Scientist: The target is a lysozyme inhibitor LprI N-terminal domain-containing protein from an unclassified Marinobacter.

Target sequence: MKGFLVSLLAISFLPATQAGSLNETTQHLTRAIQDQVTTSLWEGRCSRPEALRLHANCFVNPNGVALWEMAGPEREKWKPVAIQEKIRLQREYKKNVEVAKEKGKMTAHEYKLNQQMCDFWKQQTKSQKQQRKIAEHCGDGTNR

Starting minibinder: MSDLTPEELQREVLRIIQSNPRLLEAIRELKRSGPWDEIMAEALADKALFGEALGLSPEQTKAALRAFREAADSQ

Folding the sequences together gives this model.
Amino acid sequence: MKGFLVSLLAISFLPATQAGSLNETTQHLTRAIQDQVTTSLWEGRCSRPEALRLHANCFVNPNGVALWEMAGPEREKWKPVAIQEKIRLQREYKKNVEVAKEKGKMTAHEYKLNQQMCDFWKQQTKSQKQQRKIAEHCGDGTNR
Amino acid sequence: MSDLTPEELQREVLRIIQSNPRLLEAIRELKRSGPWDEIMAEALADKALFGEALGLSPEQTKAALRAFREAADSQ
Repeated sequence: MKGFLVSLLAISFLPATQAGSLNETTQHLTRAIQDQVTTSLWEGRCSRPEALRLHANCFVNPNGVALWEMAGPEREKWKPVAIQEKIRLQREYKKNVEVAKEKGKMTAHEYKLNQQMCDFWKQQTKSQKQQRKIAEHCGDGTNR
Repeated sequence: MSDLTPEELQREVLRIIQSNPRLLEAIRELKRSGPWDEIMAEALADKALFGEALGLSPEQTKAALRAFREAADSQ
């Protein structure tokens, strides 16, 4: 339909207009290639669990539109919201890292306790309970 | 894309193009449409080529365009 409308505007068939049409085709191809590369790059990056913590462009608004897809006023509207959410997730990540470090210390303590229980049950008289307790304390504690 | 070196970006862009047959054909058609150096210079001058969202450095932009050339010259 658009090509039909261009034909109906007729005067655009001047030789100078034809030269401009060639440049327009090259520009359209270049932009199409860039748009697809940009889409593929951001889709790949935004598919990772940590994406929004690293890149505000991975923020998705209530309409399902990502910040990297937006331009002009729409982007300016959502950019501050996306940045706030990124900052919130960065704070949450730092907090989770601190919790994991403390849990790691507890895990090392739990591992030591499991080894003590493992040694205790290995010394007991062989029984069904003893075998179950050995399986409980001697196998899994070494894997974290 | 500030977390990628120009070389890493070049490889990623090339992979994207080569994994998408329609995109690879578009690159080859672009090569056939005119002098490559003029097309790439026009693309460099057009700030919107990679869009505000990518925010590429000059070195990264050159690397991405090298990937376009590599794809255009392949197969």

Every structure and outcome here comes from computer prediction, with nothing measured in a lab.

The first step changes the binder's isoleucine 16 to arginine, alanine 53 to arginine and phenylalanine 68 to proline. What happens?

Colleague: Predicted binding is reduced, and the binder has no reliable placement. Ile16 lay against the target's Ser40 and Leu41, Ala53 against its Trp68, and Phe68 against its Ile33 and Val37. Arginine may crowd these surfaces with charge, while proline could disrupt the fifth helix.

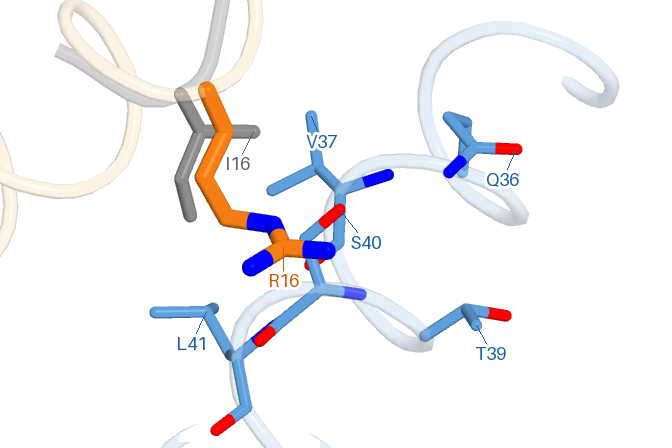
Isoleucine 16 to arginine, overlaid on the earlier pose near target Ser40 and Leu41, with the old side chain gray, the new orange and target residues blue. Here and below, any dashes link polar atoms that lie close in one sampled model; the text goes by what most predictions agree on, which may be fewer bonds.

Scientist: What about aspartate 3 to glutamine, leucine 49 to tryptophan and phenylalanine 50 to tyrosine?

Colleague: That is a much poorer predicted binder, with an uncertain pose. Glutamine cannot keep Asp3's salt bridge to target Arg45, and larger side chains may fit badly where Leu49 and Phe50 met target Gln34.

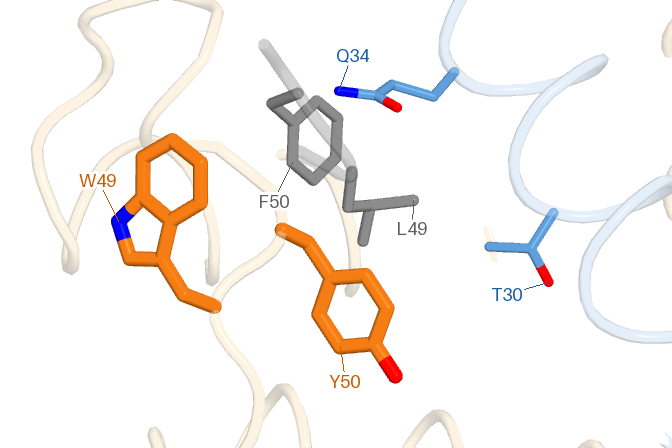
Leucine 49 to tryptophan and phenylalanine 50 to tyrosine, overlaid on the earlier pose by target Thr30 and Gln34.

Scientist: And glutamate 12 to serine with phenylalanine 68 to leucine?

Colleague: Predicted binding is greatly reduced, leaving no dependable pose. Both side chains shrink, so perhaps they cover less of the target's Leu41, Ile33 and Val37.

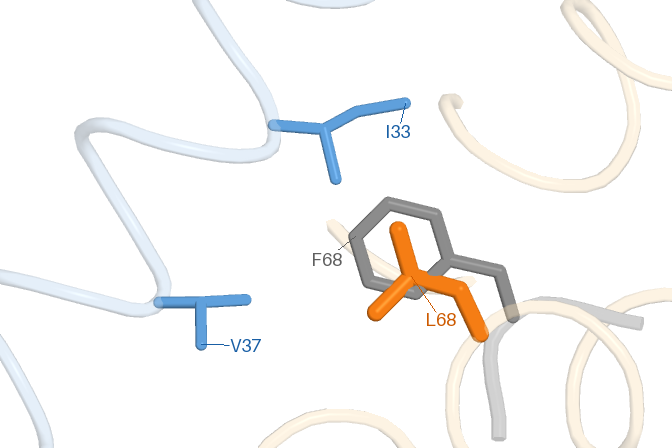
Phenylalanine 68 to leucine beside target Ile33 and Val37.

Scientist: How do valine 13 to tyrosine and alanine 48 to threonine fare?

Colleague: Predicted binding is improved, making this the current lead. Tyr13 keeps valine's contact with target Val37 and also reaches Gln34, packing against it and forming a hydrogen bond. Ala48 only grazed the target, whereas Thr48's backbone hydrogen-bonds to its Arg31. The pose shifts: binder Asp3 trades target Arg45 for Lys86, and binder Glu12 takes up Arg45. Either substitution could be responsible.

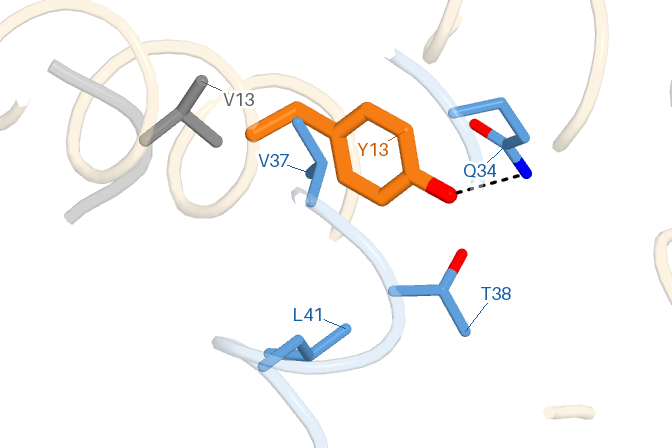
Valine 13 to tyrosine among target Gln34, Val37, Thr38 and Leu41.

Scientist: Building on that, what of glutamate 12 to leucine, leucine 23 to methionine and glutamate 42 to alanine?

Colleague: The result is a far poorer predicted binder that cannot be placed with confidence. Removing the glutamates forfeits a salt bridge to target Arg45 and a hydrogen bond to target Gln27. Methionine may also fit differently where Leu23 met target Ile33 and Gln36.

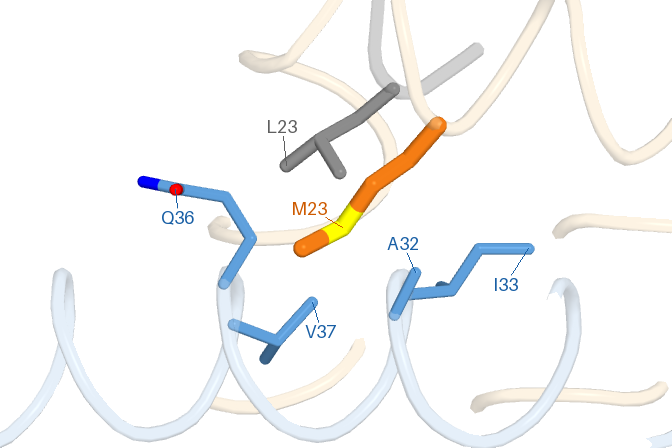
Leucine 23 to methionine, overlaid on the earlier pose near target Ile33 and Gln36.

Scientist: Suppose glutamate 29 goes to methionine and leucine 30 to threonine?

Colleague: Predicted binding is sharply reduced, and the pose is unresolved. Glu29 rested on target Leu29, and Leu30 on target Leu29, Thr30 and Ile33. Threonine, shorter and more polar, may fill that largely nonpolar patch poorly.

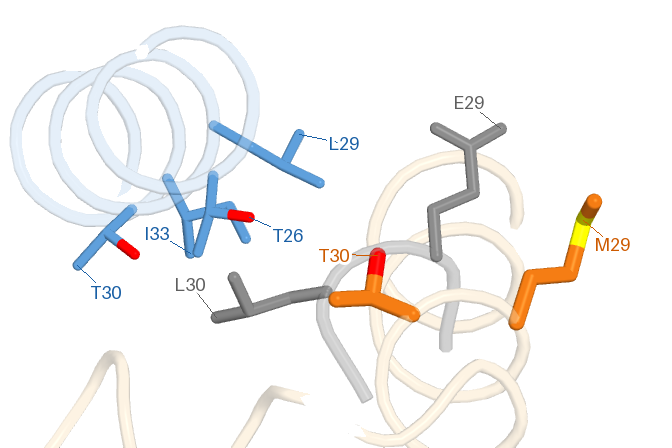
Glutamate 29 to methionine and leucine 30 to threonine, overlaid on the earlier pose by target Leu29, Thr30 and Ile33.

Scientist: What follows from glutamate 12 to aspartate, isoleucine 17 to alanine and leucine 30 to glutamate?

Colleague: A much poorer predicted binder, without a trustworthy pose. Aspartate keeps the charge but may fall short of target Arg45. Alanine trims the side chain that touched target Val37, and Glu30 would bring charge against target Leu29 and Ile33.

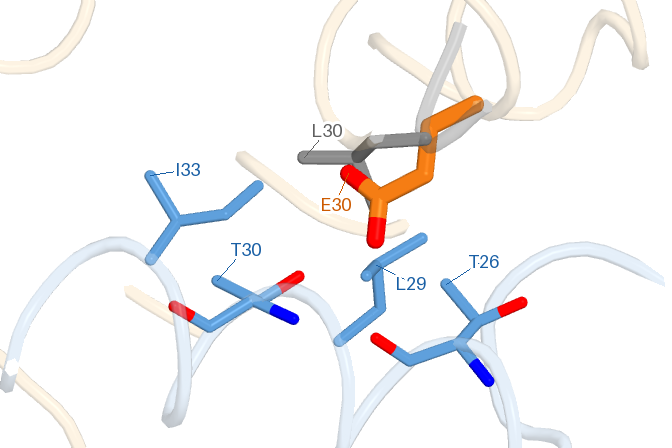
Leucine 30 to glutamate, overlaid on the earlier pose near target Thr26, Leu29, Thr30 and Ile33.

Scientist: How about glutamate 29 to lysine and leucine 56 to glutamate?

Colleague: Predicted binding is reduced. Lys29 still lies against target Leu29, while Glu56 loses leucine's faint contact with target Gln34. Binder Leu49 leaves target Thr30, and binder Tyr13 gains a hydrogen bond to target Thr38. These small changes offer no clear explanation.

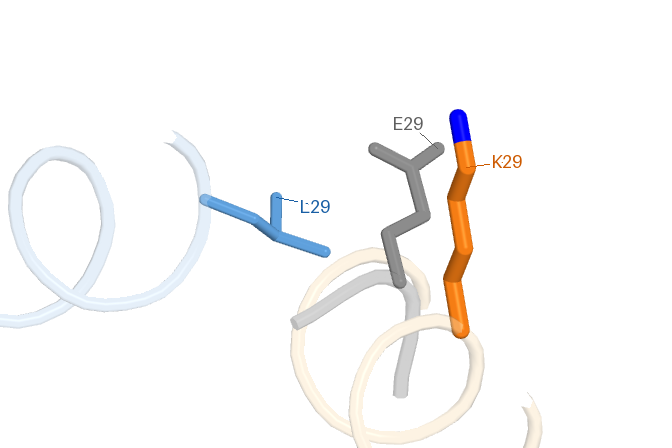
Glutamate 29 to lysine next to target Leu29.

Scientist: And serine 2 to tryptophan, threonine 48 to asparagine and phenylalanine 50 to methionine?

Colleague: This is a better predicted binder and becomes the current lead. Ser2, in the opening loop, had no lasting contact, but Trp2 spreads over target Thr38, Leu41 and Trp42. Met50 retains the contact with target Gln34 and adds Thr30, while Asn48 gives up the backbone bond to target Arg31. Burying more nonpolar surface plausibly helps, though no substitution is isolated.

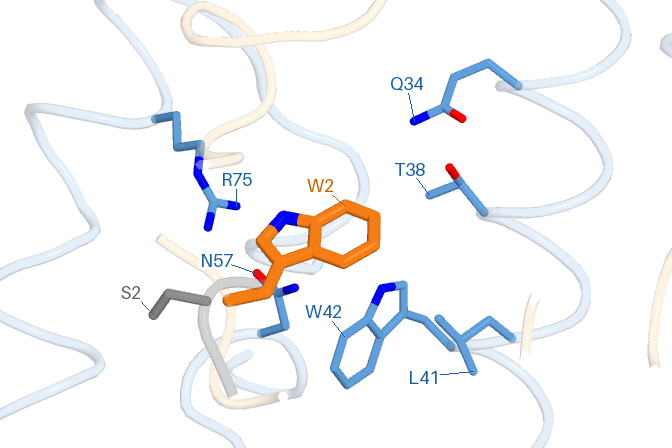
Serine 2 to tryptophan near target Thr38, Leu41 and Trp42.

Scientist: From there, what do aspartate 3 to tyrosine and tyrosine 13 to leucine do?

Colleague: They greatly reduce predicted binding, and no convincing pose emerges. Asp3 paired with target Lys86 and hydrogen-bonded to the backbone of Ala56, while Tyr13 hydrogen-bonded to target Gln34. Losing that charge and that hydroxyl may remove polar anchors.

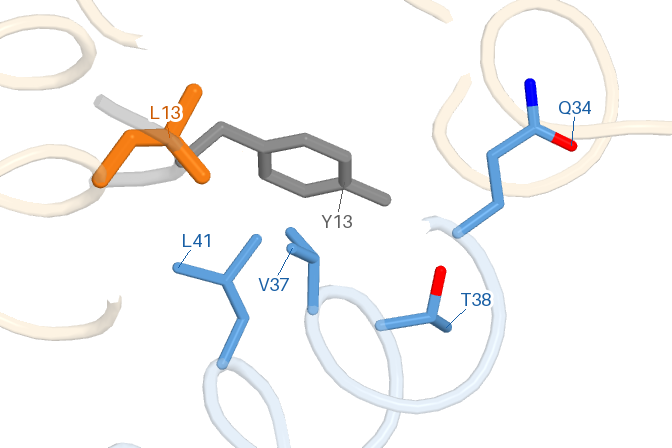
Tyrosine 13 to leucine beside target Gln34 and Val37.

Scientist: What about leucine 4 to methionine with leucine 54 to tyrosine?

Colleague: Predicted binding is essentially unchanged, so the current lead stays. Met4 settles on target Leu41, which leucine only brushed. Tyr54 keeps the contact with target Gln34 and adds hydrogen bonds to target Asp35 and, through backbone, Arg75. Binder Glu8 replaces Glu12 as the partner of target Arg45. Extra contacts need not strengthen predicted binding.

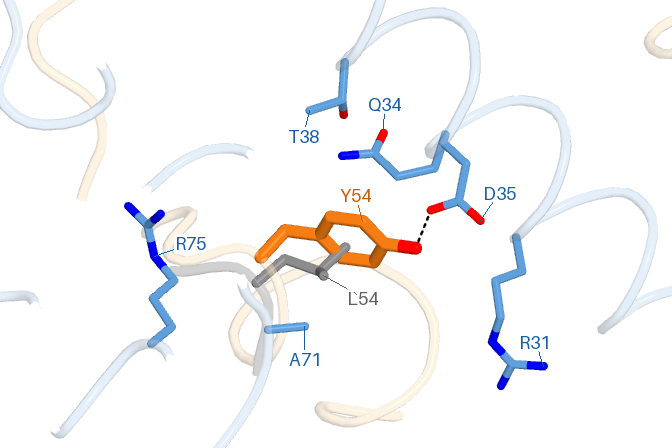
Leucine 54 to tyrosine near target Gln34, Asp35 and Arg75.

Scientist: How do glutamate 12 to phenylalanine, leucine 23 to lysine and leucine 49 to aspartate turn out?

Colleague: They give a far poorer predicted binder whose placement is uncertain. Phenylalanine cannot form the salt bridge to target Arg45. Charged groups may also be costly where Leu23 covered target Ile33 and Gln36, and Leu49 covered target Gln27, Thr30 and Arg31.

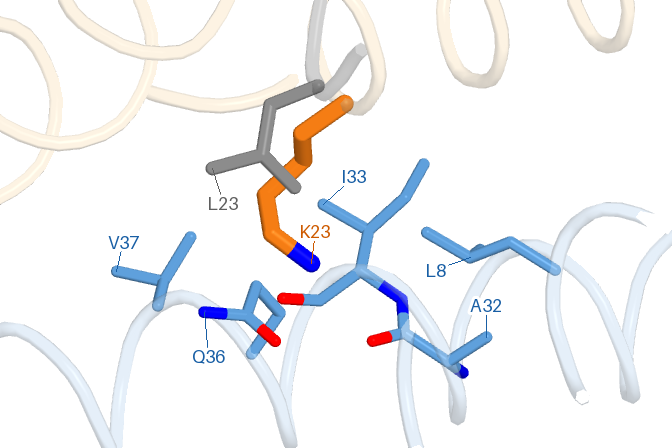
Leucine 23 to lysine, overlaid on the earlier pose by target Ile33 and Gln36.

Scientist: And leucine 54 to phenylalanine with phenylalanine 68 to methionine?

Colleague: Predicted binding is reduced. Phe54 touches target Arg31 and Ala71 instead of Gln34, and Met68 still meets target Ile33. Leaving Gln34 or losing the ring at position 68 could account for it.

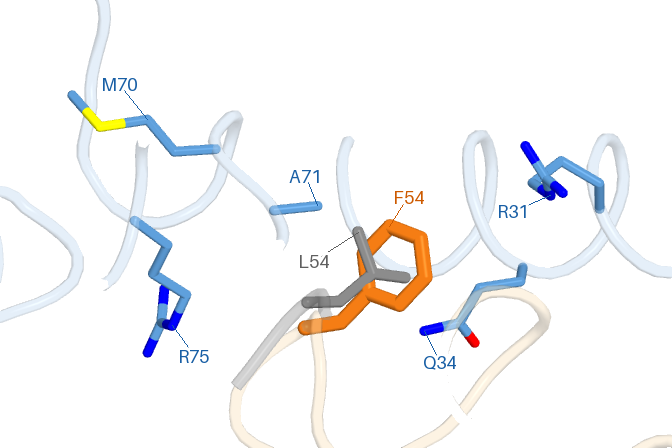
Leucine 54 to phenylalanine among target Arg31, Gln34 and Ala71.

Scientist: What happens with aspartate 3 to arginine, glutamate 12 to glycine and arginine 22 to glutamate?

Colleague: Predicted binding is heavily reduced, with no credible pose. Arg3 would face target Lys86 with a like charge, and glycine removes the partner of target Arg45 while possibly loosening the first helix. Binder Arg22 had no stable target contact to lose.

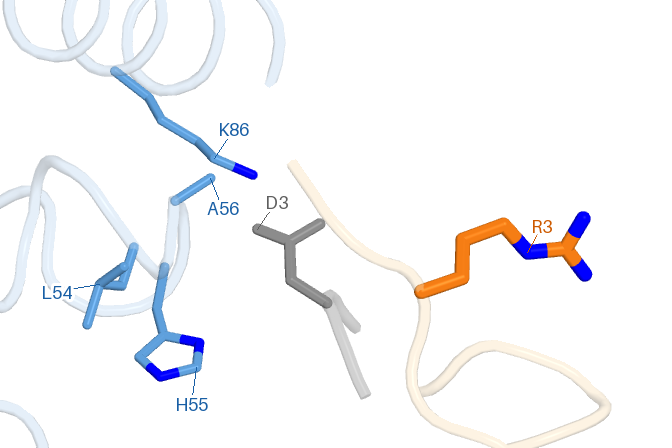
Aspartate 3 to arginine, overlaid on the earlier pose near target Ala56 and Lys86.

Scientist: What of leucine 30 to isoleucine and leucine 49 to tyrosine?

Colleague: That makes a much poorer predicted binder. Ile30 keeps target Leu29 and picks up Thr30, but loses Thr26 and Ile33. Tyr49 retains only target Gln27, dropping Thr30 and Arg31. Despite some gains elsewhere, binder Trp2 leaves target Leu41 and binder Ser33 loses its hydrogen bond to target Thr26. Shape may matter here as much as hydrophobicity.

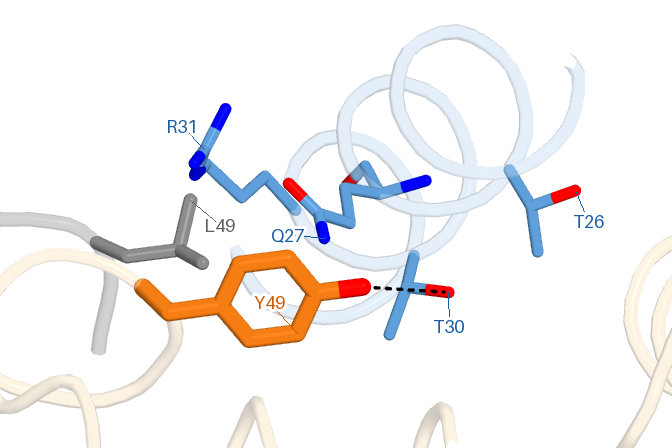
Leucine 49 to tyrosine near target Gln27, Thr30 and Arg31.

Scientist: And leucine 23 to glutamine with glutamate 42 to serine?

Colleague: Predicted binding is greatly reduced, and the binder sits differently. Gln23 meets target Ser40 and hydrogen-bonds to Glu43, instead of lying on Ile33 and Gln36. Ser42 loses glutamate's contact with target Asn23. Weaker nonpolar packing may let the binder move.

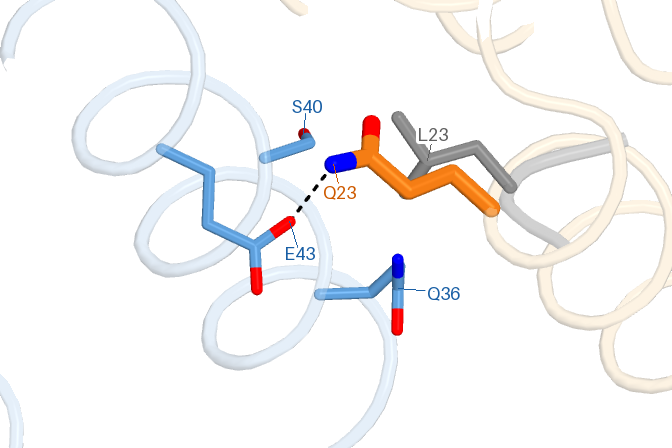
Leucine 23 to glutamine by target Gln36, Ser40 and Glu43, with the old binder overlaid on the new pose.

Scientist: Which design comes out best?

Colleague: The current lead, carrying Trp2, Tyr13, Asn48 and Met50. It is a far better predicted binder than the start, with a confidently modelled interface.

Final sequence: MWDLTPEELQREYLRIIQSNPRLLEAIRELKRSGPWDEIMAEALADKNLMGEALGLSPEQTKAALRAFREAADSQ

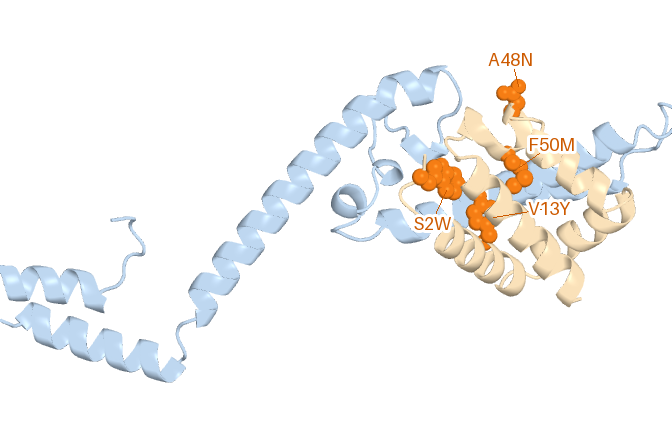
The whole final complex, with the target pale blue, the binder pale orange and side chains that differ from the start as orange spheres.

Scientist: So what does this target want?

Colleague: The predictions favor nonpolar cover along the target helix from Thr26 to Trp42. On the binder, that means leucines at 23 and 30 and Phe68 around target Ile33, isoleucines at 16 and 17 on target Val37, and Leu49 and Met50 by target Thr30. They also favor a large aromatic at position 2, Tyr13 bonding to target Gln34, and acids at 3 and 12 facing target Lys86 and Arg45.

They disfavor removing those acids, putting charged or polar side chains in the nonpolar patches, and reshaping Leu30 or Leu49. Because the substitutions came in groups, each single-position preference remains an inference.